The starting design was an antibody Fv modelled against a Holliday junction resolvase, with VH lying along one helix and VL covering the neighbouring loops. All structures and binding effects here came from computation, not from experiments.

Target: MIKLILPIEPVAQARPRARRFGKGIRLYDPPKTATFKKQLRALATEMYHDAPVEGEIYLKVAFYRKIQKSISKKEHDRRASGAHRPIVKADLSNYLKSFEDALNGVLWKDDAMIVHEEIDKYYSDKPRIEVEIYAKETYEVRSMTNVD

Starting design: VH: EVQLQQSGPELVQPGASVKISCKTSGYDFTRSLIHWVKQSHGKSLEWIGGILVRDDDTSYKQSFKDKATLTVDKSSSTAYMELNSLTSEDSAVYYCATPLFAYWGQGTLVTVSA VL: DILLTQSPAILSVSPGERVSFSCRASQSISYYLHWFQQRINGSPRLLIEYDSTLASGIPSRFSGSGSGTDFTLTINSVESEDIADYYCQQVQYNPLTFGSGTKLEIK

Predicted starting complex, target first:
């Protein structure tokens, strides 16, 4: 089992832009998405020193987005505690998409090998991404022991 | 143990170029990023840029885009910074560091003669 | 670029005293701030990462706190080996930037 806490504010996958390259069209990420992916890759590379994981991959990820400052103290405290979770953009699937794309060749050889995902989004005063990666045999032991 | 060993001091003439090396060990260089930092005598630290080794992807502080060139040699686990068109304002100690800044090279003194 | 202002420029204390270093950011950087120690003729040494997490091998007398724009490094009981310059660094926005530094002197 691999566990990483990546101290970076989550950025959801934005719609790719198009530009001309010779005779064709290439898709590319907008600046915010592109910068996030580079920074995330750098953090993960320093924290994870082994080969990218191969085989059946079981993934658990939690995205912690910042808490807006323009809300009441009471609402802030509810968000910080996890009592109120994000129900606005960005979509959880878009957080996951940018995350998985950025970490190809770093944490996993190819995100196509991910066969199971548990994903959540939260608010926090410490925006970050928490990830757990299990191999099949390790995940099966975890599920049998009911340690959640 | 992660170690970053930098090349020795350089004494150079104005207008010349210098290439500083940063050899890494105890760390998977091919999947890392190396930061470069300048410290002029008696002054604070200034981030120059970084290079993501796997992709040869560079990021520079705007003021260094025409001054510094970051490269890597994966076969020798060595990062390089070349400084061009040197002036006395480039006289400083230059450091390399890992992405989280937990490990730093020993520094390379560059002195540009008047 | 994010300006980090450290004050005062020099702190002069006696051994065993508690000392606090101030770092202020020109805009919010959440908790994405590091603290470094640099002894004379030495390389920077990471003390505190991400506001309050003690770096590996750093004595427990060092601690960090704050968020947003105001950050504090504290040495609970200063020792003679703590004579150094201290820098904060923000890591949320490119270009990465360092503070102006505070020199710690022991009386």
């Amino acid at each position: 089992m691999i566990k990483l806490i990546l101290p970076i504010e989550p950025v959801a996958q934005a719609r790719p832009r198009a530009r001309r390259f010779g005779k064709g069209i290439r898709l590319y990420d907008p600046p915010k998405t592109a910068t996030f992916k580079k920074q995330l890759r750098a953090l993960a590379t320093e924290m994870y020193h082994d080969a990218p994981v191969e085989g059946e991959i079981y993934l658990k990820v939690a995205f912690y987005r910042k808490i807006q400052k323009s809300i009441s103290k009471k609402e802030h405290d509810r968000r910080a505690s996890g009592a109120h979770r994000p129900i606005v953009k960005a979509d959880l699937s878009n957080y996951l998409k940018s995350f998985e794309d950025a970490l190809n060749g770093v944490l996993w050889k190819d995100d196509a090998m991910i066969v199971h995902e548990e994903i959540d989004k939260y608010y926090s005063d410490k925006p970050r991404i928490e990830v757990e990666i299990y191999a099949k045999e390790t995940y099966e032991v975890r599920s049998m022991t009911n340690v959640d | 143990e992660v170690q970053l060993q930098q090349s020795g001091p350089e004494l150079v003439q104005p207008g010349a170029s210098v290439k500083i090396s940063c050899k890494t060990s105890g760390y998977d260089f091919t999947r890392s990023l190396i930061h470069w930092v300048k410290q002029s005598h008696g002054k604070s630290l200034e981030w120059i840029g970084g290079i993501l080794v796997r992709d040869d992807d560079t990021s520079y502080k705007q003021s260094f885009k025409d001054k510094a060139t970051l490269t890597v040699d994966k076969s020798s686990s060595t990062a390089y910074m070349e400084l061009n068109s040197l002036t006395s304002e480039d006289s400083a100690v230059y450091y390399c560091a890992t992405p989280l800044f937990a490990y730093w090279g020993q520094g390379t003194l560059v002195t540009v003669s008047a | 670029d994010i300006l980090l202002t450290q004050s005062p420029a020099i702190l002069s204390v006696s051994p065993g005293e508690r000392v606090s270093f101030s770092c202020r950011a020109s805009q919010s950087i959440s908790y994405y701030l590091h603290w470094f120690q640099q002894r004379i003729n030495g390389s920077p040494r990471l003390l505190i990462e991400y506001d309050s997490t003690l770096a590996s091998g750093i004595p427990s007398r060092f601690s960090g706190s704050g968020s947003g724009t105001d950050f504090t490094l504290t040495i609970n009981s200063v020792e003679s080996e703590d004579i150094a310059d201290y820098y904060c660094q923000q890591v949320q926005y490119n270009p990465l930037t360092f503070g102006s530094g505070t020199k710690l002197e022991i009386k």

Numbering runs sequentially along each chain; antibody residues carry VH or VL, and unlabelled residues are the target's. The VH loops met the helix from Lys38 to Met47, with salt bridges to Lys38 and Arg41. Three VL tyrosines gathered around Pro7, two also hydrogen bonding to nearby backbone. This design was the first baseline.

## Mutant 1

VL Y31D replaced a tyrosine that lay against Lys126 and Pro127 and bonded to the latter's backbone, while VL S52R replaced a serine grazing Lys126. Predicted affinity decreased. No reliable pose emerged; losing the ring's packing or putting arginine near a lysine could have been responsible.

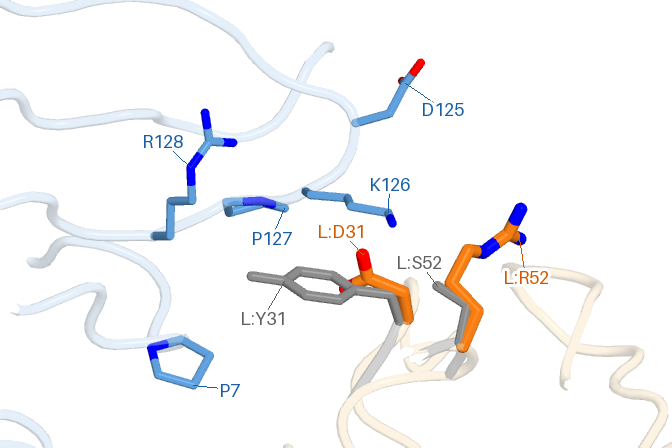
VL Y31D and S52R overlaid on the earlier pose near Pro7, Lys126 and Pro127, with old side chains gray, new ones orange and target residues blue. These views use one predicted model apiece and draw its polar contacts as dashes; the text counts only contacts that most of the models share.

## Mutant 2

VL S52T and Q92G altered two marginal contacts, the serine's with Lys126 and the glutamine's with Glu9 and Gln39. This was a far better predicted binder and became the baseline. The threonine still only brushed Lys126 and the glycine made no lasting contact, leaving the gain unexplained.

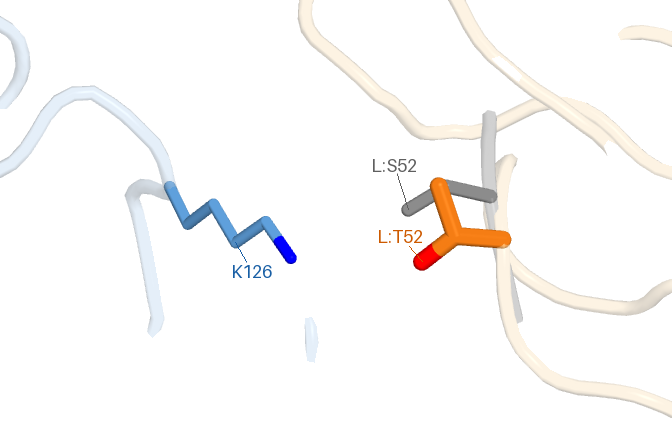
VL S52T beside Lys126.

## Mutant 3

VH D28H changed a residue skimming His49, and VH D57Q removed a salt bridge to Lys38. The modelled interaction got weaker. VH His28 remained peripheral, VH Gln57 rested against Lys38, and VH Pro99 picked up His49. That packing probably could not replace the charge pair.

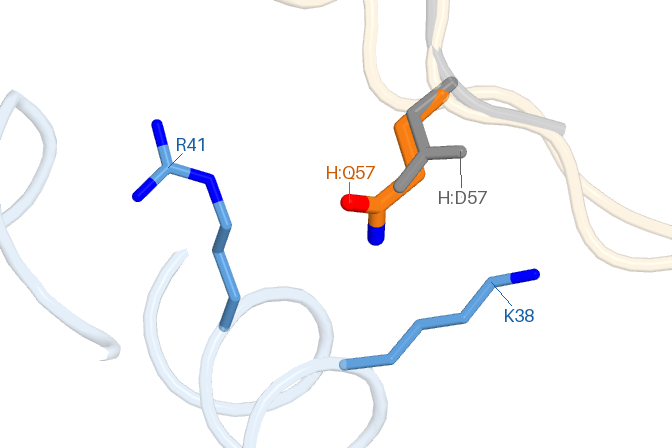
VH D57Q with Lys38 and Arg41.

## Mutant 4

VH D57G took away the same bridge. Alongside it, VL Y32F trimmed a tyrosine that covered Pro7 and Ile8 and bonded to the backbones of Glu9 and Pro127. The predicted effect was strongly negative. No dependable pose remained, plausibly because both chains lost polar anchors, a carboxylate and a hydroxyl.

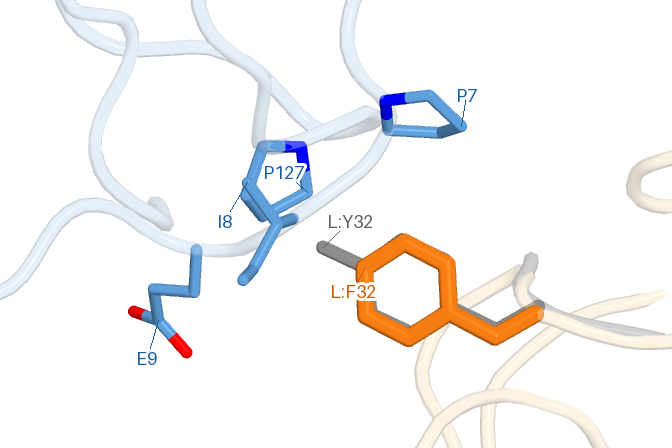
VL Y32F among Pro7, Ile8, Glu9 and Pro127.

## Mutant 5

VH S32P replaced a CDR-H1 serine that only just reached Thr45. Predicted affinity fell sharply, and the Fv could not be placed with confidence. So slight a contact hardly explained this; proline may have distorted the loop between VH Arg31 and VH Leu33.

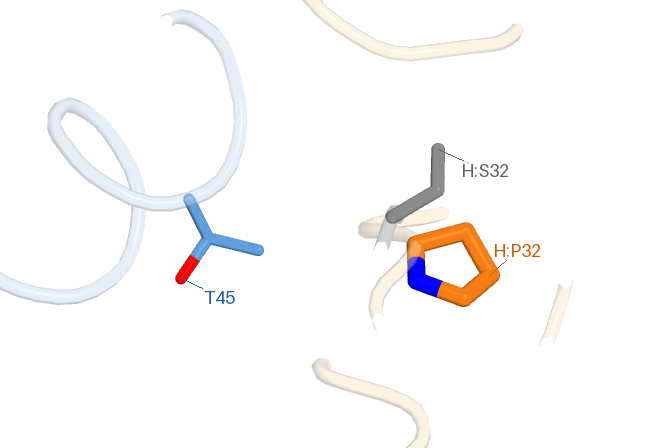
VH S32P next to Thr45.

## Mutant 6

VH R31I replaced an arginine lying on Asp50 and Ala51 and bonded to the Asp50 backbone. VH L100H replaced a leucine that packed against Glu46 and bonded to it through the main chain. Together they were predicted to be very harmful. The isoleucine retained only packing on Asp50, and the histidine only the main-chain bond. VH Leu52 gained Thr45, apparently too little compensation.

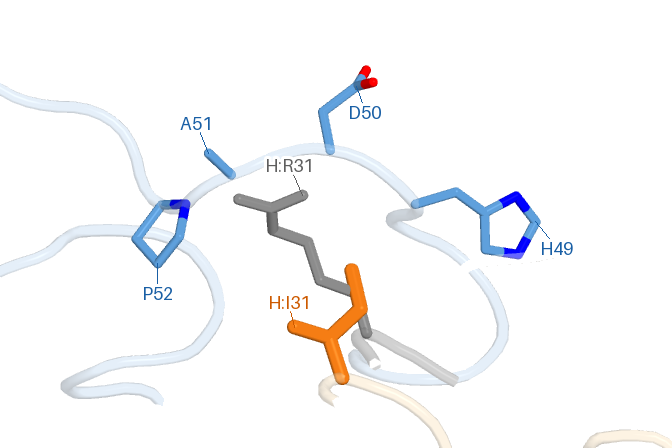
VH R31I near His49, Asp50 and Ala51.

## Mutant 7

VH D55L removed the salt bridge to Arg41, and VL Y31R removed the ring spanning Pro7, Lys126 and Pro127. The modelled interaction became much weaker, with no trustworthy pose. Arginine may have been unwelcome near Lys126 and Arg128, though the swaps could not be separated.

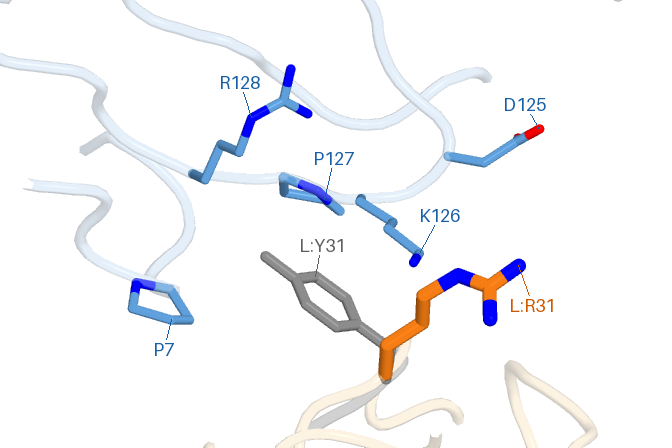
VL Y31R overlaid on the earlier pose near Pro7, Lys126, Pro127 and Arg128.

## Mutant 8

VH D57S changed only the aspartate paired with Lys38. The result was a poorer predicted binder. Serine, short and neutral, held no steady contact with the target, directly supporting the value of an acid here.

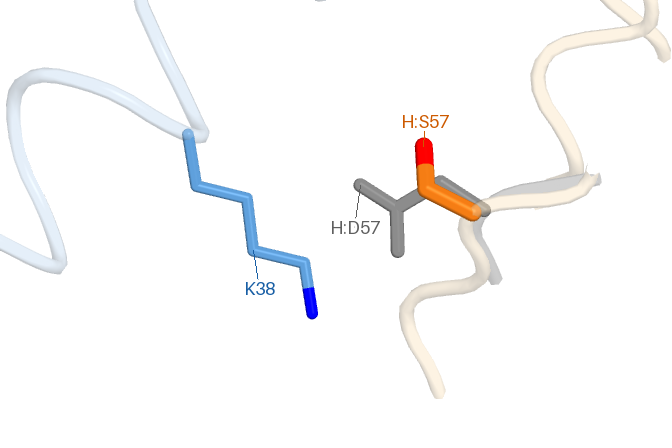
VH D57S facing Lys38.

## Mutant 9

VH L52F enlarged a leucine resting on Arg41 and Ala42, while VL Y31N replaced the tyrosine over Pro7, Lys126 and Pro127. Predicted affinity dropped steeply and the pose became uncertain. Phenylalanine might have crowded the helix, and asparagine offered much less packing surface.

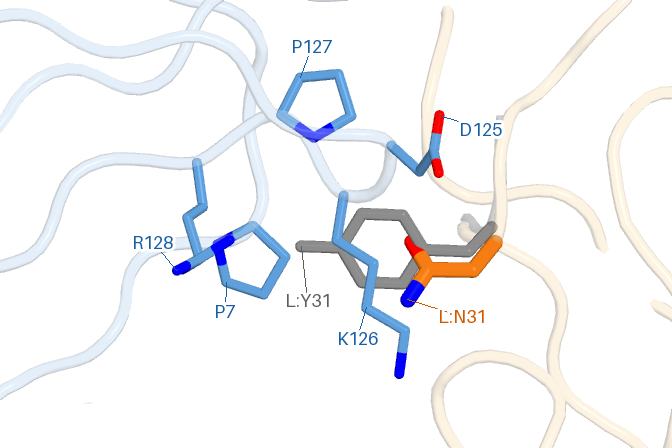
VL Y31N overlaid on the earlier pose near Pro7, Lys126 and Pro127.

## Mutant 10

VL Y31N removed that ring again, now with VH T58E, at a threonine whose backbone bonded to Lys38. The predicted effect was heavily negative. With no convincing pose twice over, suspicion fell on the shared asparagine, although it was never tested alone.

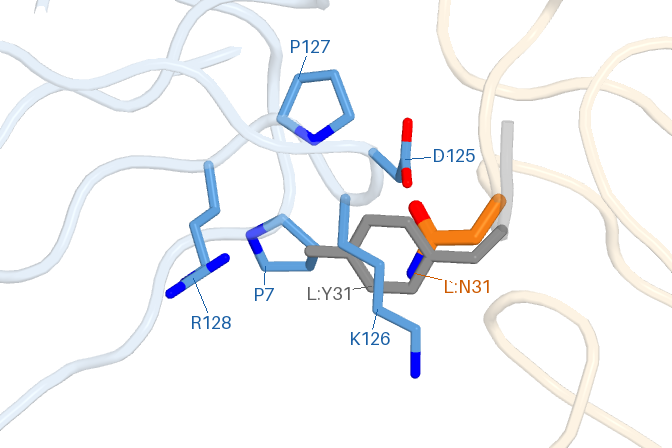
VL Y31N with Pro7, Lys126, Pro127 and Arg128.

## Mutant 11

VH R31N and R54Q replaced arginines bonded to the backbones of Asp50 and Gly105, respectively; the second also sat close to the like-charged Arg41. This was a much poorer predicted binder, lacking a credible pose. Any relief from repulsion was presumably outweighed by the loss of long-reaching hydrogen-bond donors.

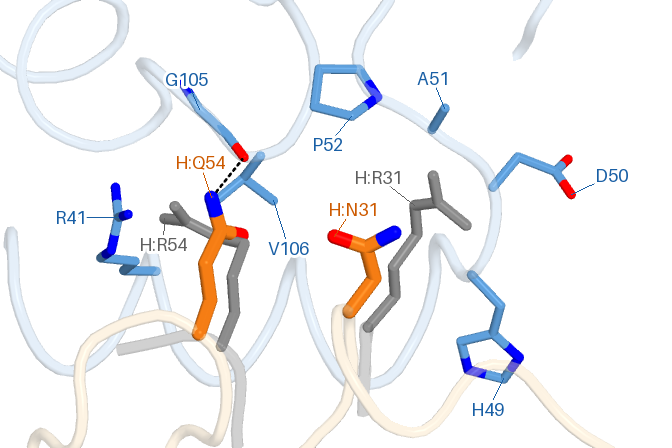
VH R31N and R54Q with Arg41, Asp50, Ala51 and Gly105.

## Mutant 12

VH L33F replaced a leucine nestled against Ala42, Thr45 and Glu46. The swap was predicted to be harmful. Although larger, phenylalanine touched only Ala42, suggesting that a flat ring fitted this helical surface less well than a branched chain.

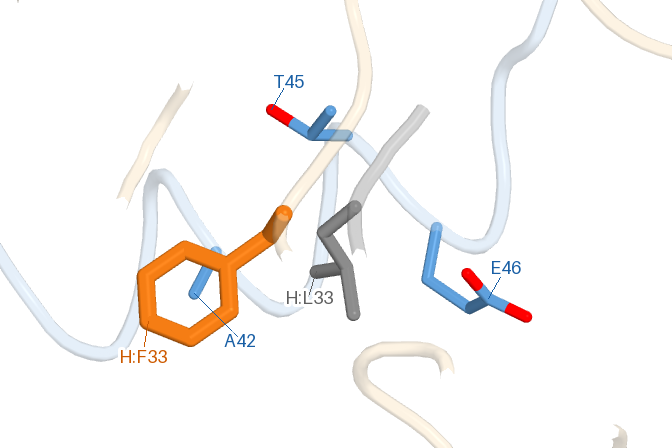
VH L33F against Ala42, Thr45 and Glu46.

## Mutant 13

VH D55Y and D57S removed the salt bridges to Arg41 and Lys38 together. Predicted affinity decreased greatly, and no clear pose survived. The loss exceeded that from VH D57S alone, perhaps because CDR-H2 now had neither acid to hold it on the basic helix.

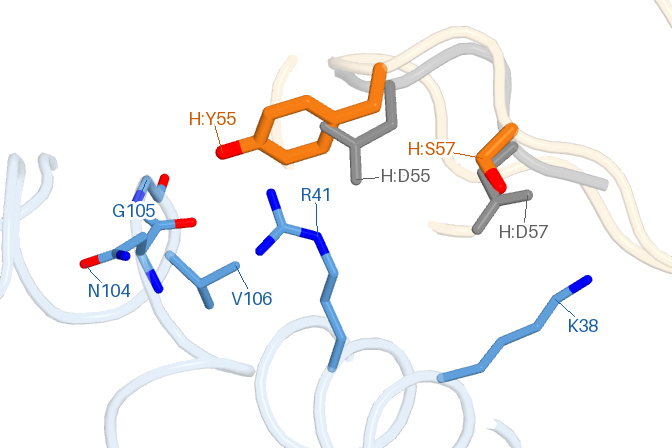
VH D55Y and D57S overlaid on the earlier pose near Lys38, Arg41 and Gly105.

## Mutant 14

VH P99S replaced a CDR-H3 proline that leaned on Glu46. The modelled interaction got much stronger, and this mutant became the baseline. The serine hydrogen bonded to His49, VH His35 gained a bond to Glu46, and VH Leu52 reached Thr45. Replacing proline probably supplied a polar partner while letting neighbouring residues settle against the helix.

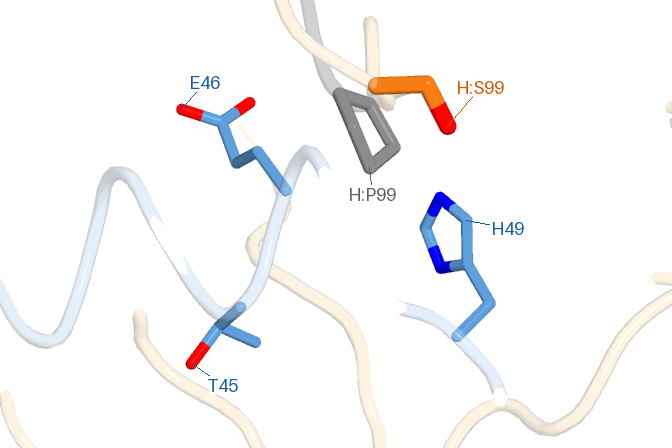
VH P99S with Thr45, Glu46 and His49.

## Mutant 15

VL Y50P replaced the CDR-L2 tyrosine lying on Pro7. The predicted effect was severely negative. Proline scarcely reached Pro7, although VH Tyr27 gained packing on His49 and VL Asp51 formed a salt bridge with Lys126. The lost ring, or a bent loop, seemingly mattered more.

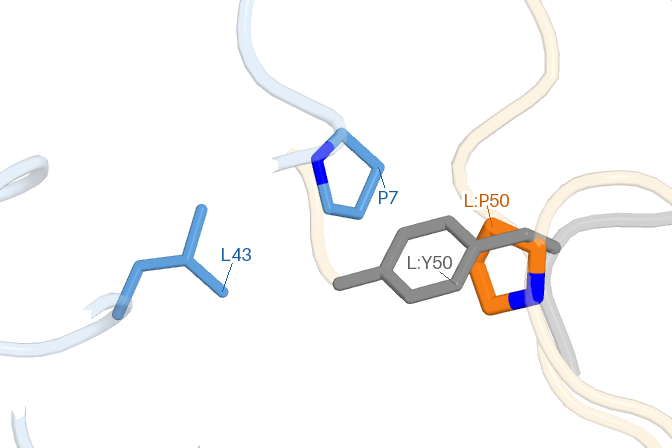
VL Y50P near Pro7 and Leu43.

## Mutant 16

VH D55W exchanged the aspartate bridging to Arg41 for tryptophan. It was predicted to be harmless but no real help, so the baseline stayed. The indole spread over Arg41, Gly105 and Val106, VH Leu52 touched Ala42, and VH Arg54 no longer sat close to Arg41. Added packing and reduced repulsion may have balanced the missing bridge.

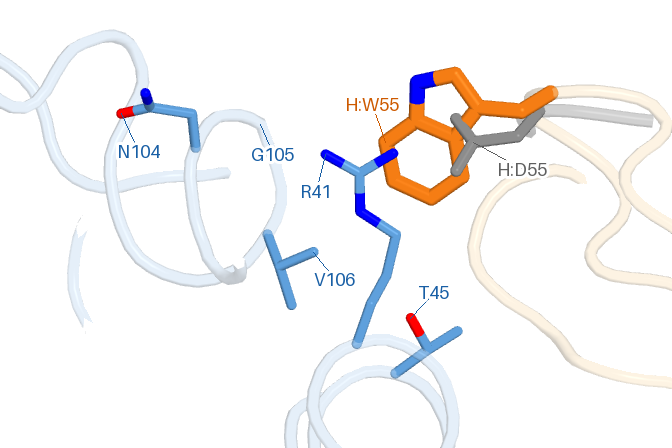
VH D55W with Arg41, Gly105 and Val106.

## Mutant 17

VH S99R replaced the serine bonded to His49, and VL Y31W replaced the tyrosine on Pro7, Lys126 and Pro127. Predicted affinity increased, and both swaps were kept. The arginine preserved the His49 bond, packed against that residue, and added a main-chain bond to Glu46. Tryptophan kept Pro7, Lys126 and the Pro127 backbone bond, trading packing on Pro127 for Arg128. Either larger side chain could have contributed.

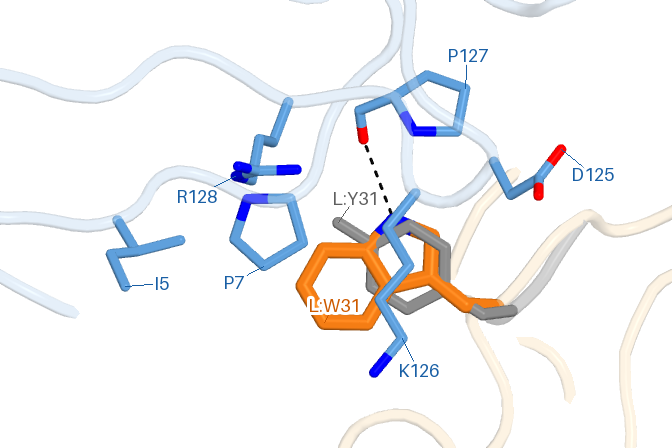
VL Y31W with Pro7, Lys126, Pro127 and Arg128.

## The final design and the target's preferences

Mutant 17 was the best overall, a far better predicted binder than the start, with a confidently modelled interface. It carried VH P99R and VL Y31W, S52T and Q92G.

Final design: VH: EVQLQQSGPELVQPGASVKISCKTSGYDFTRSLIHWVKQSHGKSLEWIGGILVRDDDTSYKQSFKDKATLTVDKSSSTAYMELNSLTSEDSAVYYCATRLFAYWGQGTLVTVSA VL: DILLTQSPAILSVSPGERVSFSCRASQSISWYLHWFQQRINGSPRLLIEYDTTLASGIPSRFSGSGSGTDFTLTINSVESEDIADYYCQQVGYNPLTFGSGTKLEIK

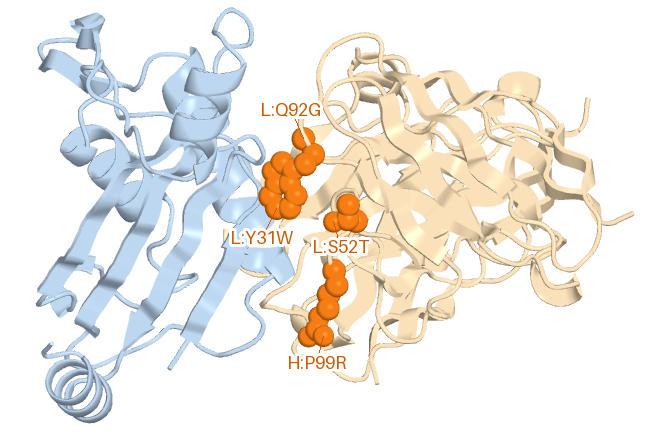
The final complex, with the target pale blue, the Fv pale orange and side chains differing from the start as orange spheres.

Along the helix, the predictions favored an acid at VH 57 for Lys38, and either aspartate or tryptophan at VH 55 for Arg41. They preferred leucine to phenylalanine at VH 33, and serine or arginine at VH 99 to bond with His49, with VH His35 engaging Glu46. The arginines at VH 31 and 54 and leucines at VH 52 and 100 seemed worth keeping, though they were changed only in paired swaps.

Around Pro7 and Pro127, the predictions favored aromatic rings: tyrosine at VL 50 and, again on paired evidence, tyrosine at VL 32 and tryptophan or tyrosine at VL 31, each able to bond to target backbone. Threonine at VL 52 and glycine at VL 92 were favored together. The changes to avoid were proline at VH 32 or VL 50, neutralising VH 57 and, probably, giving up the ring at VL 31.